# Fitting an antibody to the strands of FlbD

A protein surface built largely from β-strands poses a mixed chemical problem. Exposed backbone groups need hydrogen-bond partners, nonpolar side chains need cover from water, and the charges among them must stay solvated or find a counterpart. The flagellar protein FlbD, from Bacillota, presents such a surface to an antibody Fv.

Target sequence: MFSERNLIIMIYLTRLNGEKIVVNIDMIELMEETPDTVVTLNTGKKFVVRERIWQIREEIIRFRKQSFTNLKK

Starting Fv: VH: EVQLVESGGGLVQPGGSLRLSCATSGYSSNIYFMHWMRQAPGKGLEWVAGISSPFGETSYADSVKGRFTISVDKSKNTLYLQMNSLRAEDTAVYYCARDLEEDGIITLNVFGVWGQGTLVTVSS VL: DIQMTQSPSSLSASVGDRVTITCRASQDISNHLNWYQQKPGKAPKLLIYYTSTLQSGVPSRFSGSGSGTDYTLTISSLQPEDFATYYCQQNDELPLTFGAGTKVEIK

A model of the two together, with the target as the first chain:
């Protein structure tokens, strides 16, 4: 069911209404600014977040760096 | 549908130790956003500890900090609570809970699924 | 730490009554307020999250409102199966904290 080597990359997002959520990046198919940031999941679900795409990219990069550091330990 | 099953509760003397387990099942088995709550007999709910990332970020209530350790074994899909230096005031039903997850979206620190609870009694 | 003051501690009401339970936070929690129902001998069950969002499968007679420090759970027409203890919980910051609970008894 789950692989021991399946690294989960999670990002923290804020829905437009302020609700704090977490999404597995592997589920994100695409993101668009129209002009709000719309996240589309590989399931076809869409939702709007307050973060800009550049902020989300920075969070993904930061999470990947942290994952790499933890693996070396 | 996610199910949580606690085990490991029992009777222990003050100063003793117990390890609680919370087995998770179902299609959504992300165990990195889970918590332990407790409820003393006839009393209200108290948050005890939480884990909130695959990097092992943990948090604890002041009443248990330094004595309890929350951990996860992803290969077994099991959450643990190691309880050391137990005191009479730790007597409670202990519940594990998972953050609400809908459509692959986790809502932080909202307890969407709870286990049935396991009783810990600390008495001489 | 954010203290959650829940009132009343208990109440008795008749089937069909409108029941209101309040929860006050010691600081602004920006609508990060959730409600749980617990029946005797059972685990808690999520009713409402983020102040007013009704969990799937929860009857529409339950509603939540509030902002800032003051929050309310309302049962518009109390039913026999609503006999339970209700807890509010803030998820604005750690440590996560609950109100002391409100026991609803049916006359």
């Amino acid at each position: 069911m789950f692989s021991e080597r399946n690294l989960i990359i999670m990002i923290y997002l804020t829905r437009l209404n302020g609700e704090k959520i977490v999404v597995n990046i592997d589920m994100i198919e695409l993101m668009e600014e129209t002009p709000d940031t719309v996240v589309t999941l590989n399931t076809g679900k869409k939702f709007v977040v307050r973060e800009r795409i550049w902020q989300i990219r920075e969070e993904i990069i930061r999470f990947r760096k942290q994952s790499f550091t933890n693996l070396k330990k | 549908e996610v199910q949580l099953v606690e085990s490991g509760g029992g009777l222990v003397q003050p100063g003793g130790s117990l390890r609680l387990s919370c087995a998770t099942s179902g299609y959504s088995s992300n165990i990195y956003f889970m918590h332990w709550m407790r409820q003393a007999p006839g009393k209200g709910l108290e948050w005890v500890a939480g884990i909130s990332s695959p990097f092992g970020e943990t948090s604890y209530a002041d009443s248990v900090k330094g004595r309890f350790t929350i951990s996860v074994d992803k290969s077994k899909n099991t959450l643990y609570l190691q309880m050391n230096s137990l005191r009479a005031e730790d007597t409670a039903v202990y519940y594990c809970a998972r953050d609400l997850e809908e459509d692959g979206i986790i809502t932080l620190n909202v307890f969407g699924v709870w286990g049935q609870g396991t009783l810990v009694t600390v008495s001489s | 730490d954010i203290q959650m003051t829940q009132s009343p501690s208990s109440l008795s009401a008749s089937v069909g009554d409108r029941v209101t339970i309040t929860c006050r936070a010691s600081q602004d929690i920006s609508n990060h307020l959730n409600w749980y129902q617990q029946k005797p001998g059972k685990a808690p069950k999520l009713l409402i999250y983020y102040t007013s969002t009704l969990q799937s499968g929860v009857p529409s007679r339950f509603s939540g409102s509030g902002s800032g420090t003051d929050y309310t759970l309302t049962i518009s027409s109390l039913q026999p199966e609503d006999f339970a203890t209700y807890y509010c919980q803030q998820n604005d910051e750690l440590p996560l904290t609950f109100g002391a609970g409100t026991k609803v008894e049916i006359k």

All structures and binding outcomes here come from computation, and none has been measured. Residues are numbered sequentially along each chain, without antibody numbering conventions.

In the starting model, heavy-chain Ile106 and Leu108 in CDR-H3 form backbone hydrogen bonds with target Val22 and Lys20, much as neighboring strands do. Each mutant is compared with the template, the best design so far.

## Heavy-chain Pro54Leu

Heavy-chain Pro54, in CDR-H2, rests against target Phe63. With leucine here, the Fv is predicted to bind more weakly. Leu54 meets target Met10 instead, and target Tyr12 loses its contacts with heavy-chain Phe33 and Ser52 while gaining Phe55. The rearrangement may cost more than the new packing returns.

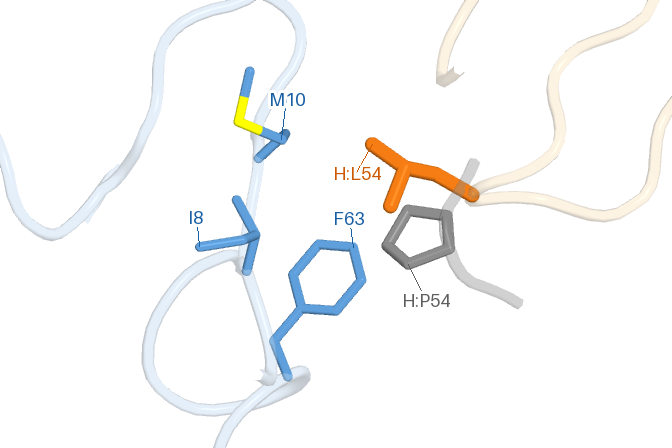
Heavy-chain Pro54Leu, with the old side chain gray, the new one orange, and target Ile8, Met10 and Phe63 blue. Only one of the repeated predictions is pictured each time, with dashes for its possible hydrogen bonds; the description keeps to bonds found in a majority of the models.

## Heavy-chain Gly104Ile

Heavy-chain Gly104, in CDR-H3, grazes target Val22, Val23 and Met27. The mutant is predicted to bind much more weakly, and no reliable complex emerges. A branched side chain probably lacks room, or forbids a backbone conformation that glycine allows.

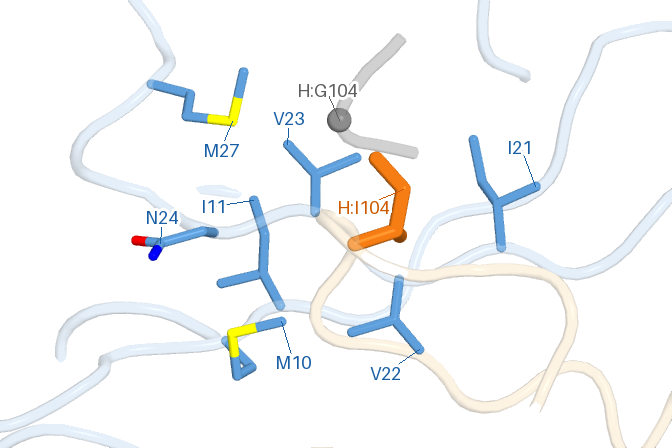
Heavy-chain Gly104Ile overlaid on the template's pose near target Val22, Val23 and Met27.

## Heavy-chain Phe55Ser/Ile105Phe

Heavy-chain Phe55 lies against target Phe63, Gln66, Ser67 and Asn70, while Ile105 sits among target Ile21, Val23, Leu41 and Phe47. Predicted binding is much weaker, with no dependable pose. A rigid ring may fit poorly in the hydrophobic patch that held Ile105, but the two edits cannot be separated.

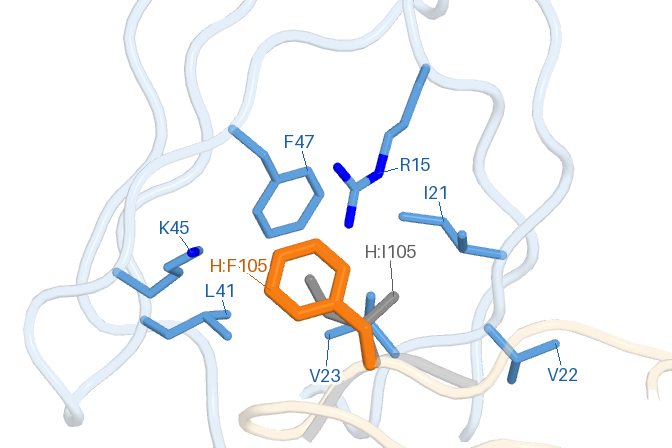
Heavy-chain Ile105Phe among target Ile21, Val23, Leu41 and Phe47.

## Heavy-chain Phe33Ser/Pro54Phe/Gly104Asp

Heavy-chain Phe33, in CDR-H1, covers target Met10, Tyr12 and Val22; Pro54 touches target Phe63, and Gly104 skims target Val22, Val23 and Met27. This mutant is predicted to bind far more weakly, and its placement is uncertain. Removing an aromatic cover and putting a charge beside nonpolar residues are both plausible costs.

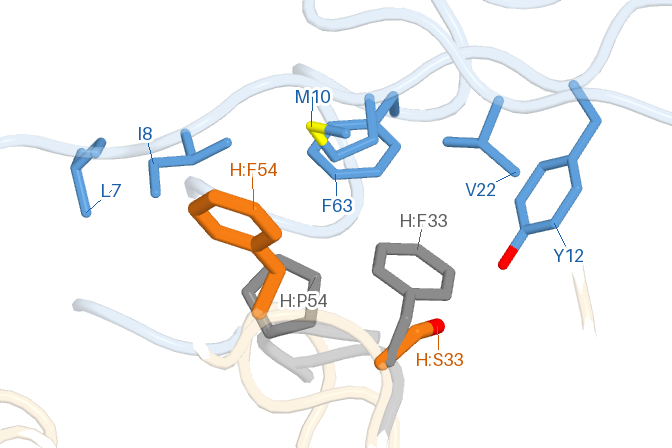
Heavy-chain Phe33Ser/Pro54Phe overlaid on the template's pose near target Met10, Tyr12, Val22 and Phe63.

## Heavy-chain Phe55Tyr/Ile105Trp

Both residues grow: heavy-chain Phe55 beside target Phe63, and Ile105 in the patch around target Val23. The result is predicted to bind much more weakly and has no trustworthy pose. The bulky indole seems likelier to crowd the site than the added hydroxyl, though neither is tested alone.

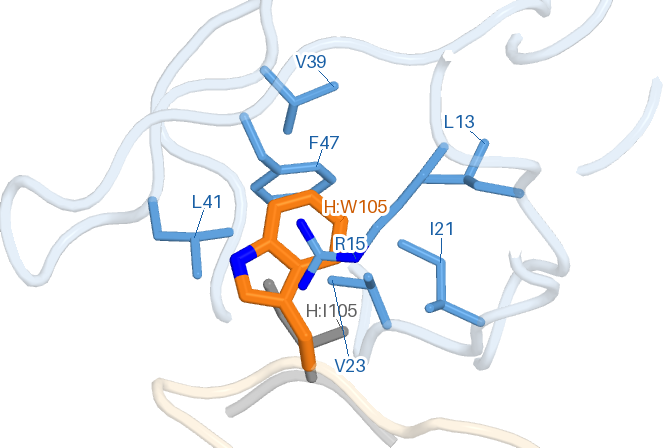
Heavy-chain Ile105Trp overlaid on the template's pose near target Ile21, Val23, Leu41 and Phe47.

## Heavy-chain Ile105Val with light-chain Tyr49Trp

Heavy-chain Ile105 reaches across its patch to target Leu41, while light-chain Tyr49, a framework residue, brushes target Glu19. The mutant is predicted to bind more weakly. Val105 keeps target Ile21, Val23 and Phe47 but misses Leu41, and Trp49 still only brushes Glu19. Heavy-chain Phe33 and Ser52 also release target Tyr12, so the loss may be spread over several places.

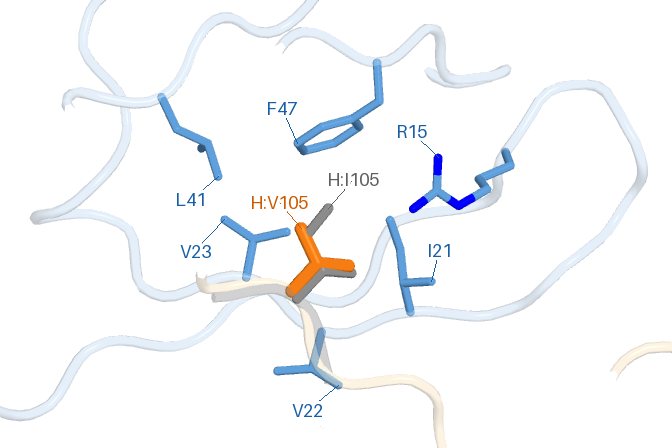
Heavy-chain Ile105Val beside target Ile21, Val23, Leu41 and Phe47.

## Heavy-chain Phe55Asn/Gly104Tyr

Heavy-chain Phe55 leans on target Phe63 and its polar neighbors, and Gly104 lies close to target Val22. Much weaker binding is predicted, without a credible complex. Adding a side chain at position 104 could suffice to explain this, as the isoleucine mutant suggests.

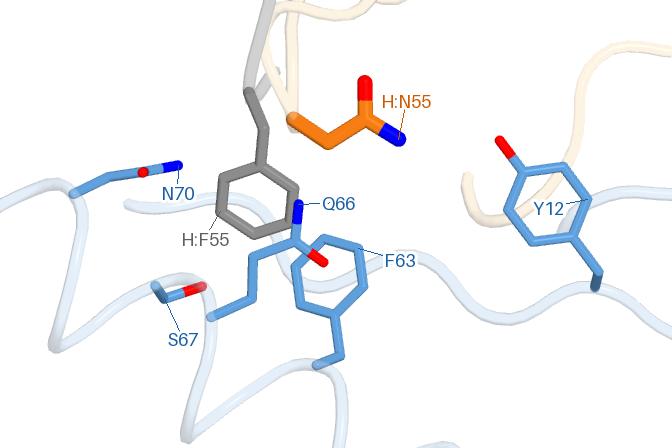
Heavy-chain Phe55Asn overlaid on the template's pose near target Phe63, Gln66, Ser67 and Asn70.

## Heavy-chain Phe55Gly

This edit removes the heavy-chain ring that touches target Phe63, Gln66, Ser67 and Asn70. The mutant is predicted to bind more tightly and becomes the template. Gly55 makes no lasting contact, heavy-chain Ser52 loses its hydrogen bond to target Tyr12, and Leu108 leaves target Val22. These losses do not explain the gain; perhaps glycine relaxes CDR-H2.

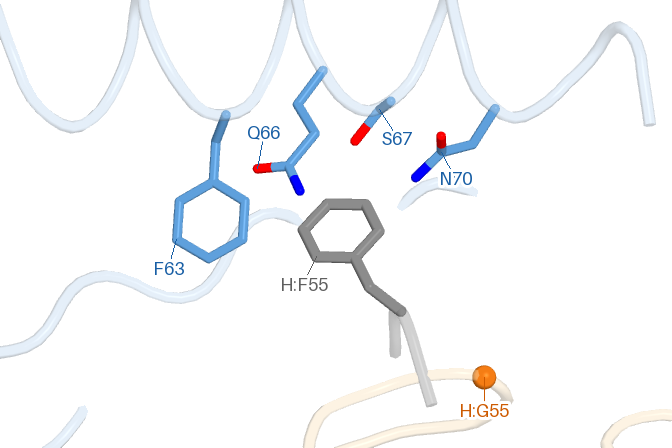
Heavy-chain Phe55Gly beside target Phe63, Gln66, Ser67 and Asn70.

## Heavy-chain Thr107Ile/Leu108Trp with light-chain Tyr49Gln

Heavy-chain Thr107 packs against target Glu19, which light-chain Tyr49 grazes, and heavy-chain Leu108 contacts target Tyr12 and Lys20. Together the edits are predicted to weaken binding. Yet Trp108 adds target Val22, Gln49 hydrogen-bonds to Glu19, and light-chain Asp92 forms a salt bridge with Lys20. Possible costs are nonpolar Ile107 against the Glu19 charge and the loss of heavy-chain Phe33 packing on Tyr12.

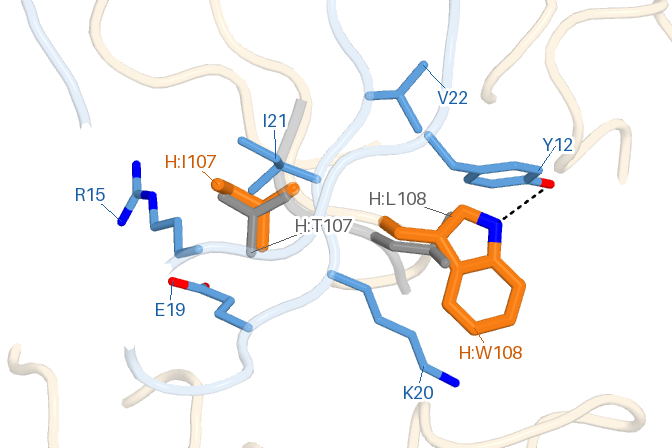
Heavy-chain Thr107Ile/Leu108Trp near target Tyr12, Glu19, Lys20 and Val22.

## Heavy-chain Gly104Trp/Ile105Phe

Heavy-chain Gly104 lightly touches target Val22, Val23, Asn24 and Met27, next to Ile105 in its hydrophobic patch. The mutant is predicted to bind far more weakly, with no settled pose. Adjacent aromatic rings probably overfill this close approach.

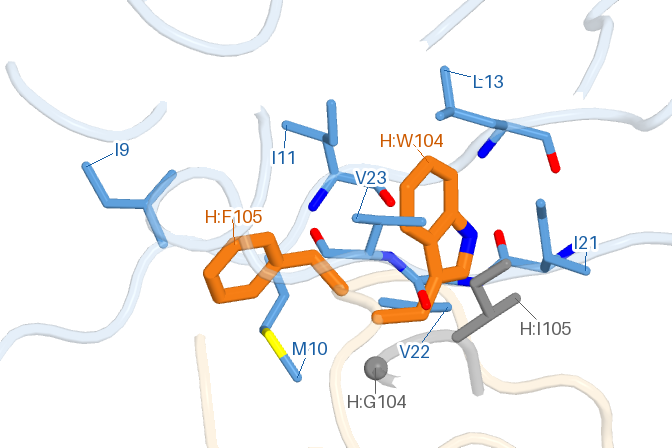
Heavy-chain Gly104Trp/Ile105Phe overlaid on the template's pose near target Ile21, Val22 and Val23.

## Heavy-chain Glu57Phe with light-chain His32Phe

Heavy-chain Glu57 has no steady partner, whereas light-chain His32, in CDR-L1, hydrogen-bonds to the backbone of target Gly18. Binding is predicted to be weaker. Phe57 finds no partner either, and Phe32 packs against target Gly18 and Glu19 while light-chain Tyr50 loses Gly18. Nonpolar contact may be a poor substitute for the hydrogen bond.

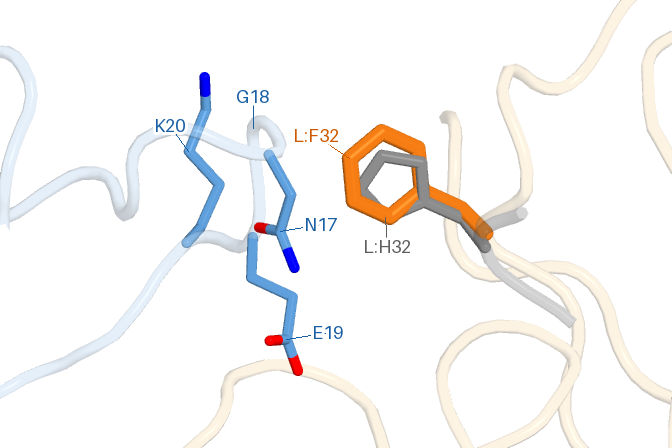
Light-chain His32Phe beside target Gly18 and Glu19.

## Heavy-chain Gly104Asn/Ile105Asn

Amides replace heavy-chain Gly104, near target Val22, and Ile105, against target Ile21, Val23, Leu41 and Phe47. This mutant is predicted to bind much more weakly and cannot be placed reliably. Nonpolar surroundings would offer the amides little in exchange for the water they shed.

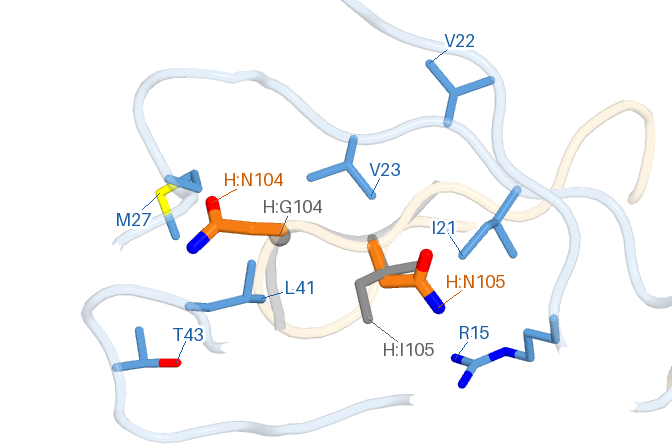
Heavy-chain Gly104Asn/Ile105Asn overlaid on the template's pose near target Ile21, Val22, Val23 and Leu41.

## Heavy-chain Gly55Ser

Heavy-chain Gly55 has no steady contact with the target. With serine, the Fv is predicted to bind much more weakly. Ser55 also stays clear, while heavy-chain Thr107 gains a hydrogen bond to target Glu19 and Leu108 regains target Val22. The contacts do not account for the drop.

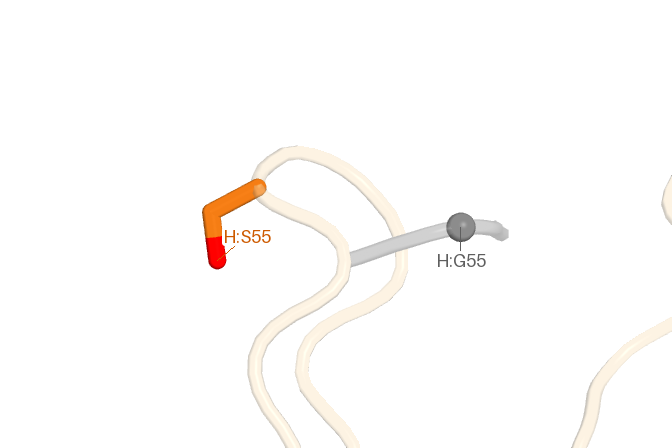
Heavy-chain Gly55Ser, with the template overlaid on the mutant's pose and no target residue close enough to draw.

## Heavy-chain Pro54Leu beside Gly55

In the present template, heavy-chain Pro54 has no lasting target contact. The leucine mutant is predicted to bind more weakly. Leu54 reaches target Met10, Tyr12 and Phe63, but heavy-chain Tyr32 loses target Ile8 and Phe33 loses Tyr12. Leucine may be displacing useful CDR-H1 packing.

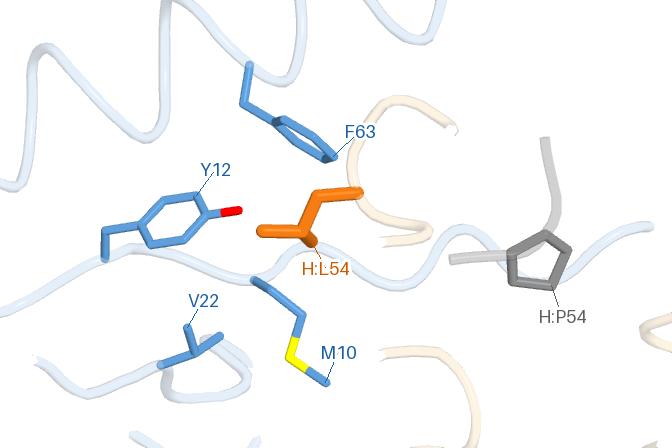
Heavy-chain Pro54Leu near target Met10, Tyr12 and Phe63, with the template overlaid on the mutant's pose.

## Heavy-chain Tyr32Arg

Heavy-chain Tyr32, in CDR-H1, lies over target Ile8 and Met10. Arginine is predicted to weaken binding greatly, leaving no convincing pose. A flexible, charged side chain is probably a poor cover for these nonpolar residues.

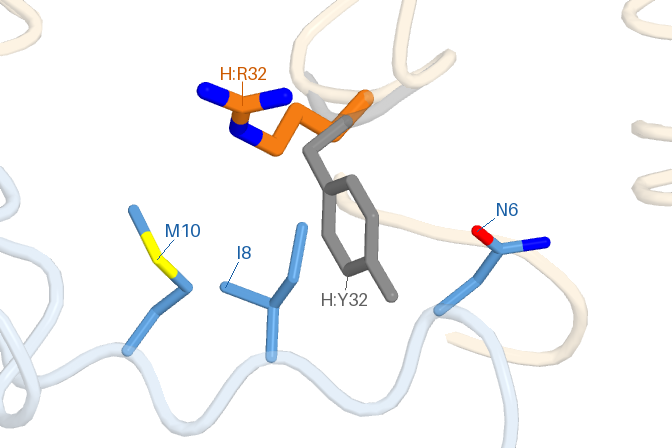
Heavy-chain Tyr32Arg beside target Asn6, Ile8 and Met10.

## Heavy-chain Ser52Gln/Pro54Leu with light-chain Tyr49His

Heavy-chain Ser52 grazes target Tyr12, Pro54 has no steady partner, and light-chain Tyr49 brushes target Glu19. The combination is predicted to bind more tightly and becomes the template. Gln52 still only grazes Tyr12, Leu54 covers target Ile8 and Met10, and His49 hydrogen-bonds to Glu19.

Heavy-chain Phe33 again loses Tyr12, but Tyr32 keeps Ile8, so leucine may now complement the CDR-H1 packing. No single edit earns the credit: Leu54 alone, and a mutant whose Gln49 also bonds to Glu19, both have weaker predicted binding than their templates.

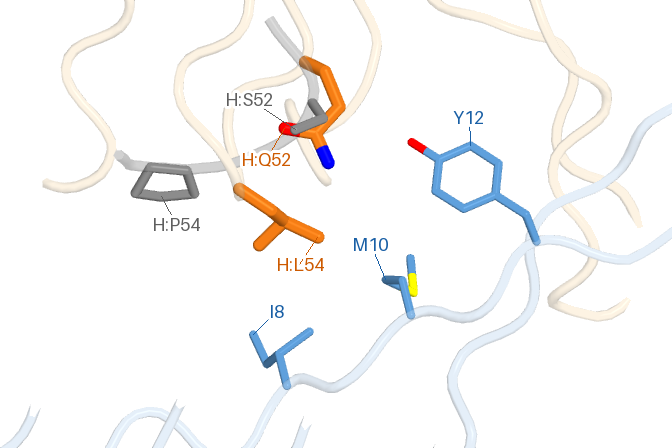
Heavy-chain Ser52Gln/Pro54Leu near target Ile8, Met10 and Tyr12.

## Heavy-chain Thr107Val with light-chain Thr53Asn

Heavy-chain Thr107 rests on target Glu19, while light-chain Thr53, in CDR-L2, has no steady contact. The mutant is predicted to bind far more weakly. Val107 retains the packing, Asn53 grazes Glu19, and light-chain His32 and Asp92 gain hydrogen bonds to the target. Losing a hydroxyl beside the carboxylate may matter, as with Ile107, but neither edit is isolated.

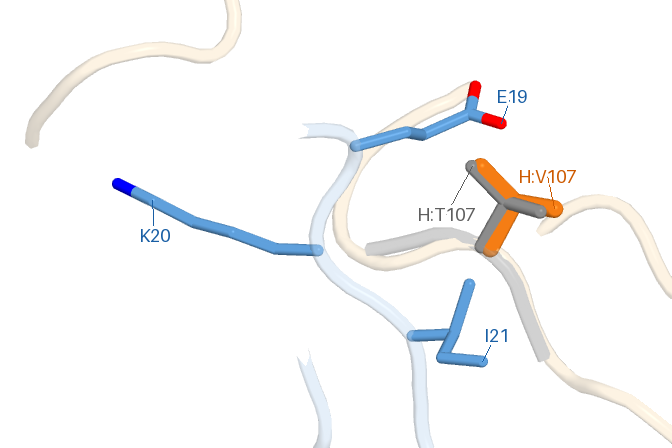
Heavy-chain Thr107Val beside target Glu19, Lys20 and Ile21.

## Heavy-chain Ile31Val/Gly55Ser

Neither heavy-chain Ile31, in CDR-H1, nor Gly55 has a steady target contact. This mutant is predicted to bind more tightly and becomes the template. Val31 and Ser55 also stay clear of the target, so contacts offer no explanation. Given the earlier result with Ser55, its effect may depend on Val31 or on the intervening edits.

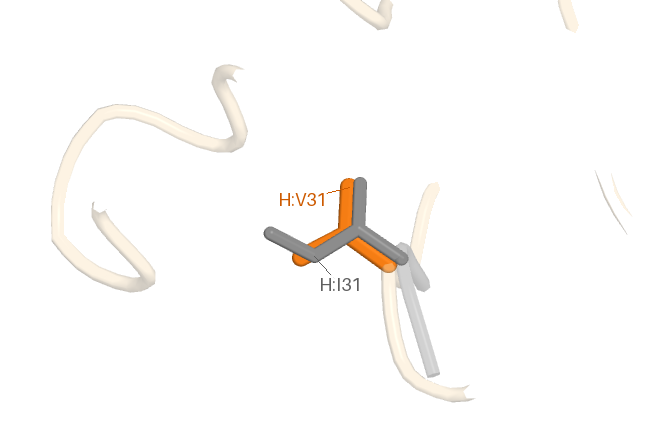
Heavy-chain Ile31Val, with no target residue close enough to draw.

## What the predictions favor

The best design carries heavy-chain Ile31Val/Ser52Gln/Pro54Leu/Phe55Ser and light-chain Tyr49His. It is predicted to bind much more tightly than the starting Fv, and its interface is modelled with confidence.

Final Fv: VH: EVQLVESGGGLVQPGGSLRLSCATSGYSSNVYFMHWMRQAPGKGLEWVAGIQSLSGETSYADSVKGRFTISVDKSKNTLYLQMNSLRAEDTAVYYCARDLEEDGIITLNVFGVWGQGTLVTVSS VL: DIQMTQSPSSLSASVGDRVTITCRASQDISNHLNWYQQKPGKAPKLLIHYTSTLQSGVPSRFSGSGSGTDYTLTISSLQPEDFATYYCQQNDELPLTFGAGTKVEIK

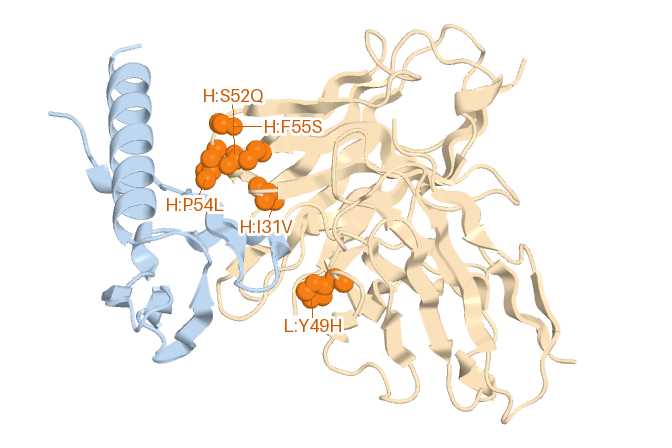
The final complex, with the target pale blue, the Fv pale orange and side chains that differ from the start as orange spheres.

The predictions favor keeping CDR-H3 intact. Heavy-chain Ile106 and Leu108 pair with the backbone of target Val22 and Lys20, and Asp103 forms a salt bridge with target Lys45. Glycine is preferred at heavy-chain position 104, and isoleucine at 105 against target Ile21, Val23 and Phe47, although 105 is never edited alone.

Target Ile8, Met10, Tyr12 and Val22 appear to want aromatic or aliphatic cover, supplied by heavy-chain Tyr32, Phe33 and, in the final combination, Leu54. Around target Asn17 and Glu19, the models favor side chains able to hydrogen-bond: heavy-chain Thr107 and light-chain His49 and Tyr50. Heavy-chain position 55 can be small and need not touch the target, though its best residue depends on the rest of the design.

The changes to avoid, on these predictions, are a side chain at heavy-chain 104, an aromatic or polar residue at 105, arginine at 32, and nonpolar replacements beside target Gly18 and Glu19.